# Substitutions in a minibinder against a Rickettsia ABC-three component protein

A glutamate just beyond a pair of prolines marks the binding site on the target, an ABC-three component systems C-terminal domain-containing protein from Rickettsia. All structures and outcomes described here are computed rather than measured, and real binding may differ.

Target sequence: MLRTNDTINSNVEVLKAKKEALESQIERDKKELSKFKVHAQYKELQEEADECTRIMHSAVNKKAILQQYLESSMQSVEYKKPPADTELDYLYEQLGVHFSQNVKKTLQEVRTFHEKIVKDRERFLRADTVSLRNRIEDLDTTIRNADDKRSEIMTTLKDHGALEEFYKLQARLLAKQQKLSEILEKLRSE

Starting 66-residue minibinder: MKLSPKSRKFVKKFVKLAKESDFSKDNPEEQASHIAVSIYSDLYMQGIPREEAVEVVKEVLKELRK

Co-folded model of the target and the binder:
């Protein structure tokens, strides 16, 4: 039995209209952002910062896996295949996060890493505790170095002011994505 | 959805590691996307139900944004 049928349906339709408007605005902002041309010098710095971010995330993920193995919490279950792109659509719907082409690149690296783990699993099973801790420490060093380099690059980009308009557009896009996430949560609770 | 003890332990470990890395707010959309894809894919490949994997991602992102 429906409660206050006309009021509930009207609220849902208002939220759906706001959702569609925000999605349209987000798509226009993404197109504008993709057309933004950065001086070649600053484009190269931004690409280096993005690479550092990818290195950090990869190393953090590898460290978490090795720590699970060290603690004997990792079971002898074979890893499944990486998720298809349709599974990423599911993730987007649940989080309200829009995935870029860089995210597809990250997914391929995750797939490559897991294929290497499956292939090298016998080596990991034979490794003693000291060897695993040393690998974890090497990953810690990798994370610190990538994070330090990324921070230095971002400070340079901000201090120079070269990407001010790019950051303004990015901030505007983020604000709309946050608002969309709020609307999606309200629709889920209806 | 309530996370399993194993998944809660993973959240704590990942958040600790990520905070040591200073997951900066400079490019929040790109960082959130990388975190979401990496964690979701890893848990999916371990056979964790996708609903739980999404809850792990949400909890990690929540903790990193504090």
């Amino acid at each position: 039995m429906l409660r206050t049928n006309d009021t509930i349906n009207s609220n849902v339709e208002v939220l759906k209209a706001k959702k569609e408007a925000l999605e349209s605005q987000i798509e226009r902002d993404k197109k504008e952002l993709s057309k933004f041309k950065v001086h070649a010098q600053y484009k190269e710095l931004q690409e280096e910062a993005d690479e550092c971010t990818r290195i950090m995330h990869s190393a953090v993920n590898k460290k978490a896996i090795l720590q699970q193995y060290l603690e004997s919490s990792m079971q002898s279950v074979e890893y499944k295949k990486p998720p298809a792109d349709t599974e990423l659509d599911y993730l987007y719907e649940q989080l309200g996060v829009h995935f870029s082409q860089n995210v597809k690149k990250t997914l391929q690296e995750v797939r490559t890493f897991h294929e290497k783990i499956v292939k090298d699993r016998e080596r990991f099973l034979r490794a003693d505790t000291v060897s695993l801790r040393n690998r974890i420490e090497d990953l810690d060093t990798t994370i610190r170095n990538a994070d330090d380099k990324r921070s230095e690059i971002m400070t340079t980009l901000k201090d120079h002011g070269a990407l001010e308009e790019f950051y303004k557009l990015q901030a505007r896009l983020l604000a709309k994505q946050q608002k969309l996430s709020e609307i999606l949560e309200k629709l889920r609770s209806e | 959805m309530k996370l399993s003890p194993k998944s809660r332990k993973f959240v704590k470990k990942f958040v600790k590691l990520a905070k040591e890395s200073d997951f900066s707010k400079d490019n929040p959309e790109e960082q959130a996307s990388h975190i979401a894809v990496s964690i979701y894919s890893d848990l999916y490949m371990q056979g964790i139900p996708r609903e739980e994997a999404v809850e792990v991602v949400k909890e990690v992102l929540k903790e990193l944004r504090k």

This glutamate, target E87, accepts a hydrogen bond from binder Y40 and forms a salt bridge with binder R50. Helix 2 of the binder runs from target F99 to the prolines, P82 and P83, while helix 3 lies against target Y90, Q94 and L95. Each variant is made from, and compared with, the parent sequence, meaning the best design so far.

## 1. D42A, M45I and R50Q

Together, D42A, M45I and R50Q give a predicted loss. In the parent, binder M45 rests on target K80, P82 and H114, binder R50 pairs with target E87, and binder D42 makes only glancing contact. Neutral glutamine cannot keep the salt bridge, which may contribute, but the variant has no reliable pose in which to check this.

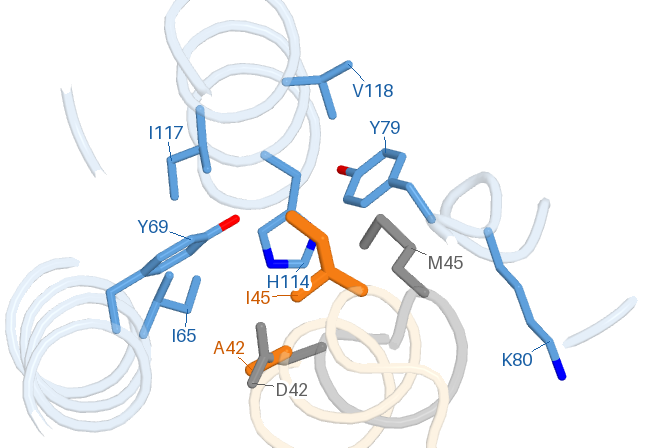
M45I and D42A near target Y79, K80 and H114, with old side chains gray, new ones orange and target residues blue. These views use one predicted model apiece and draw its polar contacts as dashes; the text counts only contacts that most of the models share.

## 2. F23P, Y40Q and M45Q

With F23P, Y40Q and M45Q, predicted affinity is lower. Binder Y40 originally covers target P83, E87 and L91, whereas F23, in the binder's loop, only grazes target H57 and V60. The new contacts are uncertain. The glutamines offer less nonpolar surface and proline restricts the loop, and either change could matter.

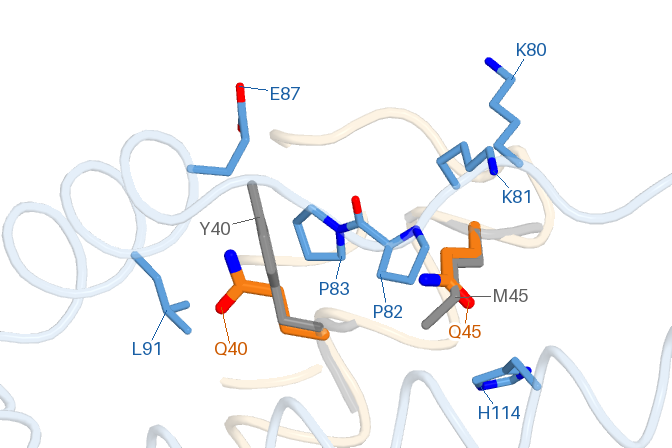
M45Q and Y40Q, overlaid on the parent pose, near target P82, P83 and E87.

## 3. K6S, Y44E and M45Y

The combination of K6S, Y44E and M45Y leaves predicted affinity about unchanged, so the parent sequence stays. Binder position 6, in helix 1, makes no stable contact in either form. E44 gives up the tyrosine's packing on the target prolines and puts a negative charge near target E87. Binder Y45 hydrogen-bonds to target Q68 and lies against E78, Y79 and K80.

The binder also shifts. Its loop gains polar contacts with target H57, D147 and S151, while its R50 salt bridge and S41 packing disappear. These changes may roughly cancel.

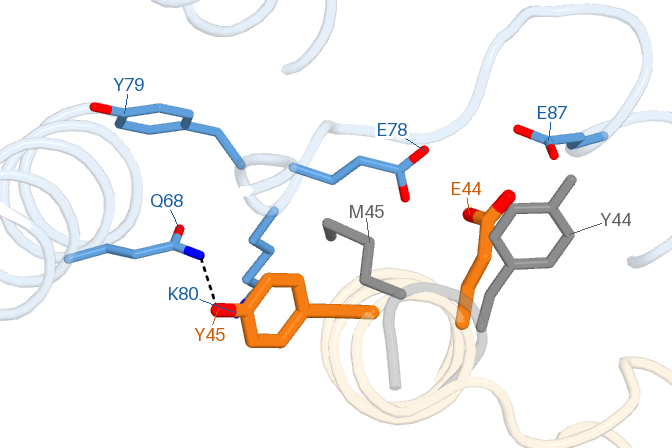
M45Y and Y44E near target Q68, Y79 and E87, with the parent overlaid on the new pose.

## 4. S24Y, Y40K and M45S

A large predicted loss follows S24Y, Y40K and M45S. Binder S24, in the loop, only skims target R150 in the parent, but Y40 and M45 pack around the target prolines. Losing both the ring and the long nonpolar side chain is a plausible cause, although the variant cannot be placed with confidence.

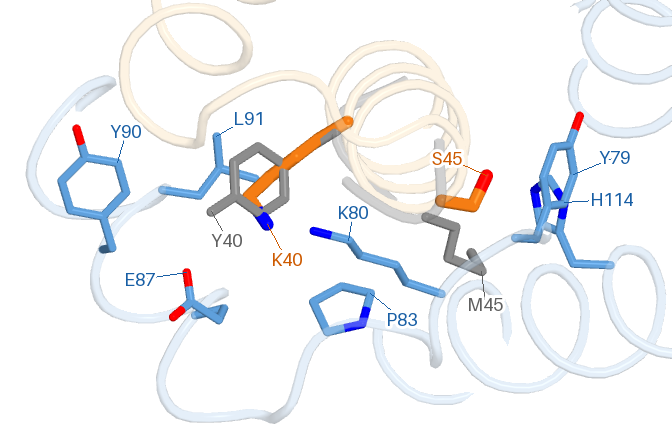
M45S and Y40K, superimposed on the parent pose, beside target K80, E87 and H114.

## 5. E30Q, M45K and K58E

The predicted effect of E30Q, M45K and K58E is negative. In the parent, binder E30 hydrogen-bonds to target S100, and binder K58 leans on target L95. A lysine at position 45 would bring positive charge toward target K80, but no dependable pose shows which substitution is responsible.

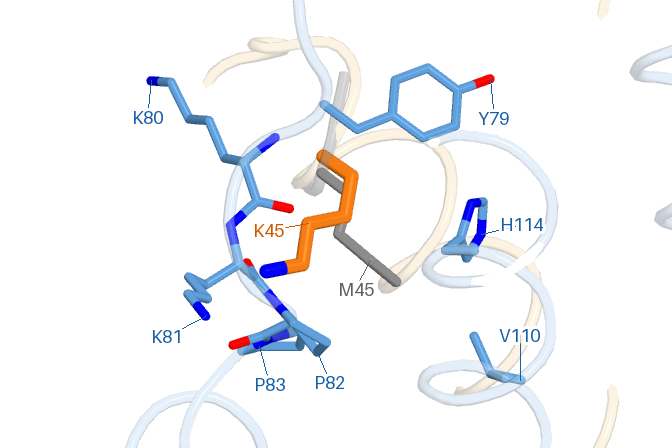
M45K, placed on the parent pose, among target K80, P82 and H114.

## 6. H34K, Y40F and Y44H

The modelled interface deteriorates with H34K, Y40F and Y44H, all in helix 2. Binder H34 starts against target H57 and T106, and both tyrosines touch target E87. Phenylalanine lacks the hydroxyl that Y40 offers this glutamate. That may matter, though the substitution is not isolated and the new arrangement is unresolved.

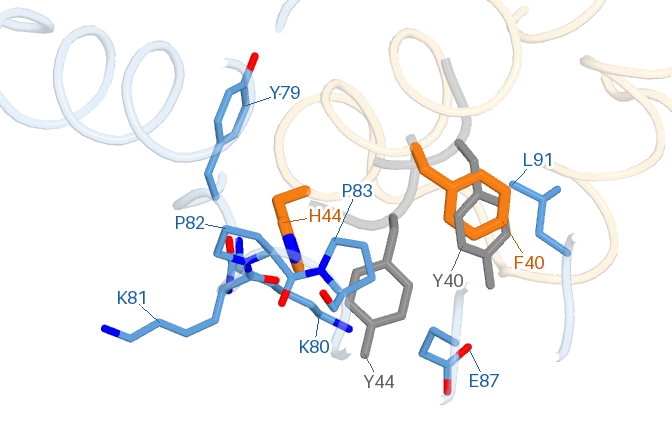
Y40F and Y44H, overlaid on the parent pose, beside target P82, P83 and E87.

## 7. V54F

V54F alone produces a predicted loss. Binder V54, in helix 3, fits against target Y90 and Q94. The variant has no trustworthy pose, but a phenyl ring may be too bulky for the space between these helices.

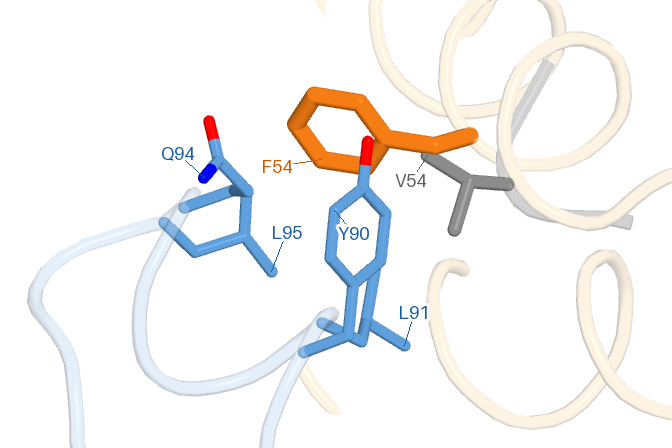
V54F beside target Y90, L91, Q94 and L95.

## 8. Y44K

Predicted affinity is lower with Y44K. Binder Y44 lies across target P82, P83 and E87. Lysine could in principle pair with the glutamate, yet no well-defined complex emerges. Ring packing seems more useful here than complementary charge, and its loss in variant 3 may have been offset by the accompanying substitutions and the shifted pose.

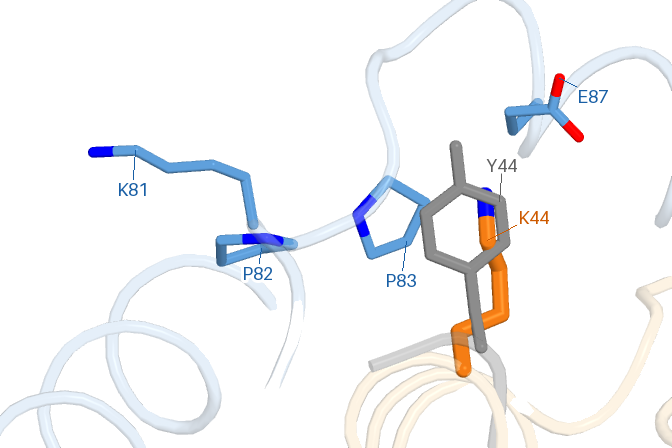
Y44K, superimposed on the parent pose, near target P82, P83 and E87.

## 9. S24Q, I35L and M45W

S24Q, I35L and M45W have a negative predicted effect. Binder S24 and I35 scarcely reach target R150 and H57, respectively, so M45 is the main contact altered. Rigid tryptophan may fit less readily than methionine against target P82 and H114, but its placement is uncertain.

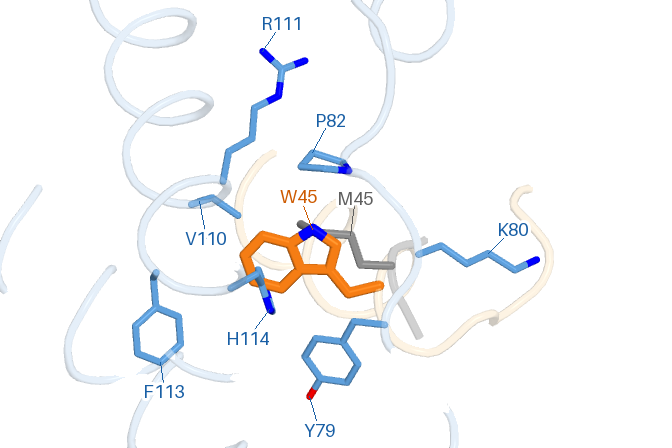
M45W, placed on the parent pose, among target P82, V110 and H114.

## 10. S41K, M45R and Q46L

Introducing S41K, M45R and Q46L lowers predicted affinity. In the parent, binder S41 meets target P83 and binder Q46 meets target Y79. Two long cationic side chains might crowd this lysine-bearing target loop or be repelled by it, though there is no reliable pose to support either reading.

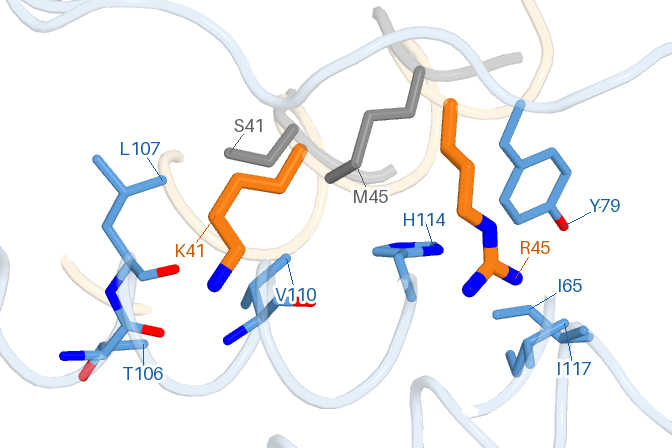
M45R and S41K, overlaid on the parent pose, near target Y79, V110 and H114.

## 11. D42Y

D42Y is about neutral for predicted affinity and is not carried forward. Binder D42, in helix 2, only brushes target Y79 and H114, and the tyrosine finds no consistent partner. The added ring apparently contributes little without a surface to rest on.

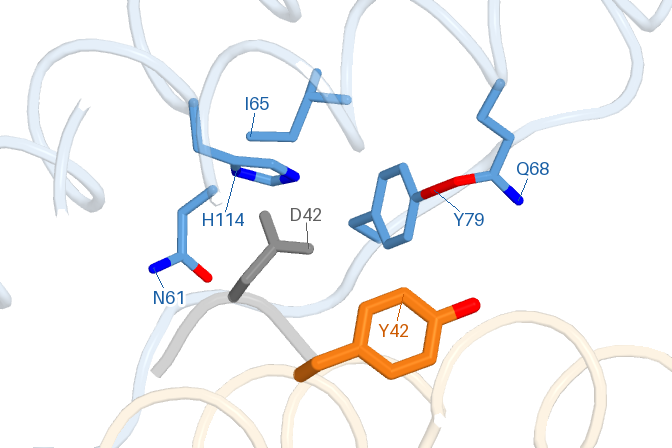
D42Y near target Q68, Y79 and H114.

## 12. F10L, M45Y and E51I

F10L, M45Y and E51I result in a predicted loss. Binder F10, in helix 1, and E51, in helix 3, lie at the fringe of the parent interface, near target Q68 and Y90, respectively. M45Y also appears in the neutral variant 3, so the accompanying substitutions seem to matter. With the pose undetermined, the contacts do not explain the result.

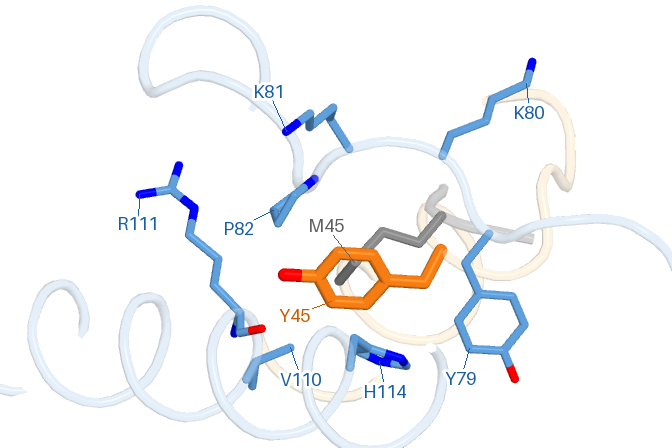
M45Y, superimposed on the parent pose, beside target K80, P82 and H114.

## 13. V54K

With V54K, the modelled interface deteriorates. A long, charged side chain replaces the valine that rests on target Y90 and Q94, and the binder's placement becomes uncertain. Taken with V54F, this suggests a preference for a compact nonpolar residue.

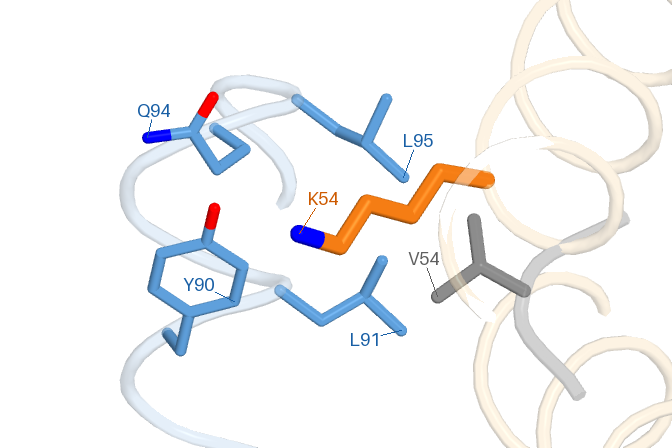
V54K beside target Y90, L91, Q94 and L95.

## 14. S41T

S41T gives a large predicted gain, and the variant becomes the parent sequence. Binder T41 keeps the serine's contact with target P83 and also reaches target N61. Elsewhere, binder D22 gains a backbone hydrogen bond to target R150, binder F23 settles on target M56, and binder V37 exchanges target L107 for L88.

Threonine retains the hydroxyl and adds only a methyl group. This plausibly fills a small gap under helix 2 and seats the binder more closely, which could account for the distant changes.

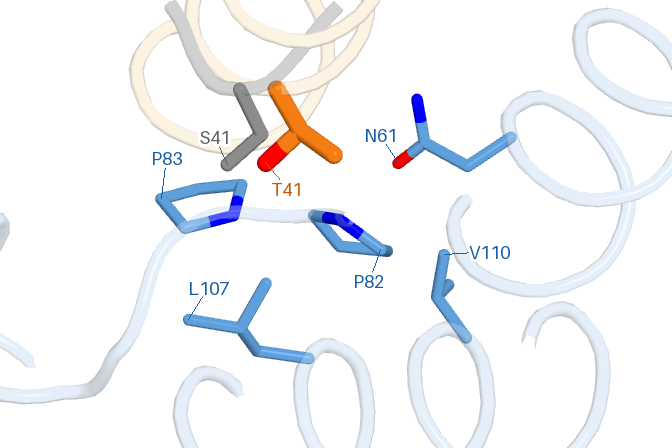
S41T near target N61, P83 and L107, with the earlier binder overlaid on the new pose.

## 15. S21Y, H34Y and D42Q

Predicted affinity is higher when S21Y, H34Y and D42Q are added, and all three are kept. Binder S21, in helix 1, hardly touches target D147, whereas Y21 lies on target M56 and I143 and makes a backbone hydrogen bond to R150. Binder Y34 meets the same target residues as H34 does in the current parent: T53, R54, H57, N102 and V103. Binder Q42 replaces marginal contacts with packing on target A64 and a backbone hydrogen bond to Q68.

Binder K25 also gains a hydrogen bond to target S151, V37 returns from target L88 to L107, and T41 loses its contact with target N61. The new packing at binder positions 21 and 42 may explain the gain, but no substitution is isolated.

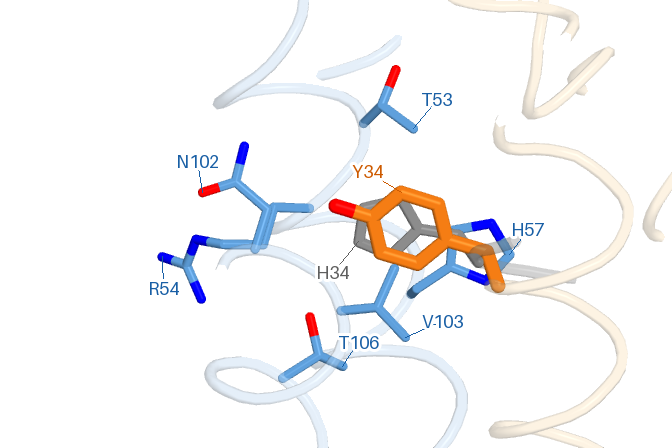
H34Y among target T53, R54, H57, N102 and V103.

## Final design and preferences of the site

The best design carries S21Y, H34Y, S41T and D42Q. It shows a large predicted gain over the start, and its interface is modelled with confidence.

Final sequence: MKLSPKSRKFVKKFVKLAKEYDFSKDNPEEQASYIAVSIYTQLYMQGIPREEAVEVVKEVLKELRK

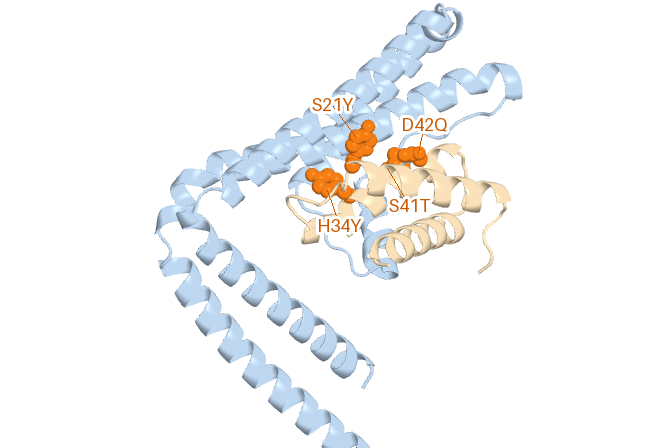
The whole final complex, with the target pale blue, the binder pale orange and the side chains that differ from the start as orange spheres.

The predictions favor a helix 2 that presents a largely nonpolar and aromatic face. Binder V37 covers target F99, V103 and L107, while binder Y40, Y44 and M45 surround the target prolines. Target E87 takes a hydrogen bond from Y40 and a salt bridge from R50. In helix 3, a compact V54 suits target Y90 and Q94, and binder V57 and K58 cover target L95.

The clearest single preference is for threonine over serine at binder position 41, against target P83. Tyrosines at positions 21 and 34 and a neutral, polar glutamine at 42 are favored as a set.

The predictions argue against phenylalanine or lysine at binder position 54 and lysine at 44. They also suggest keeping Y40 and M45, since no variant replacing either gives a predicted gain, although those replacements always come with other substitutions.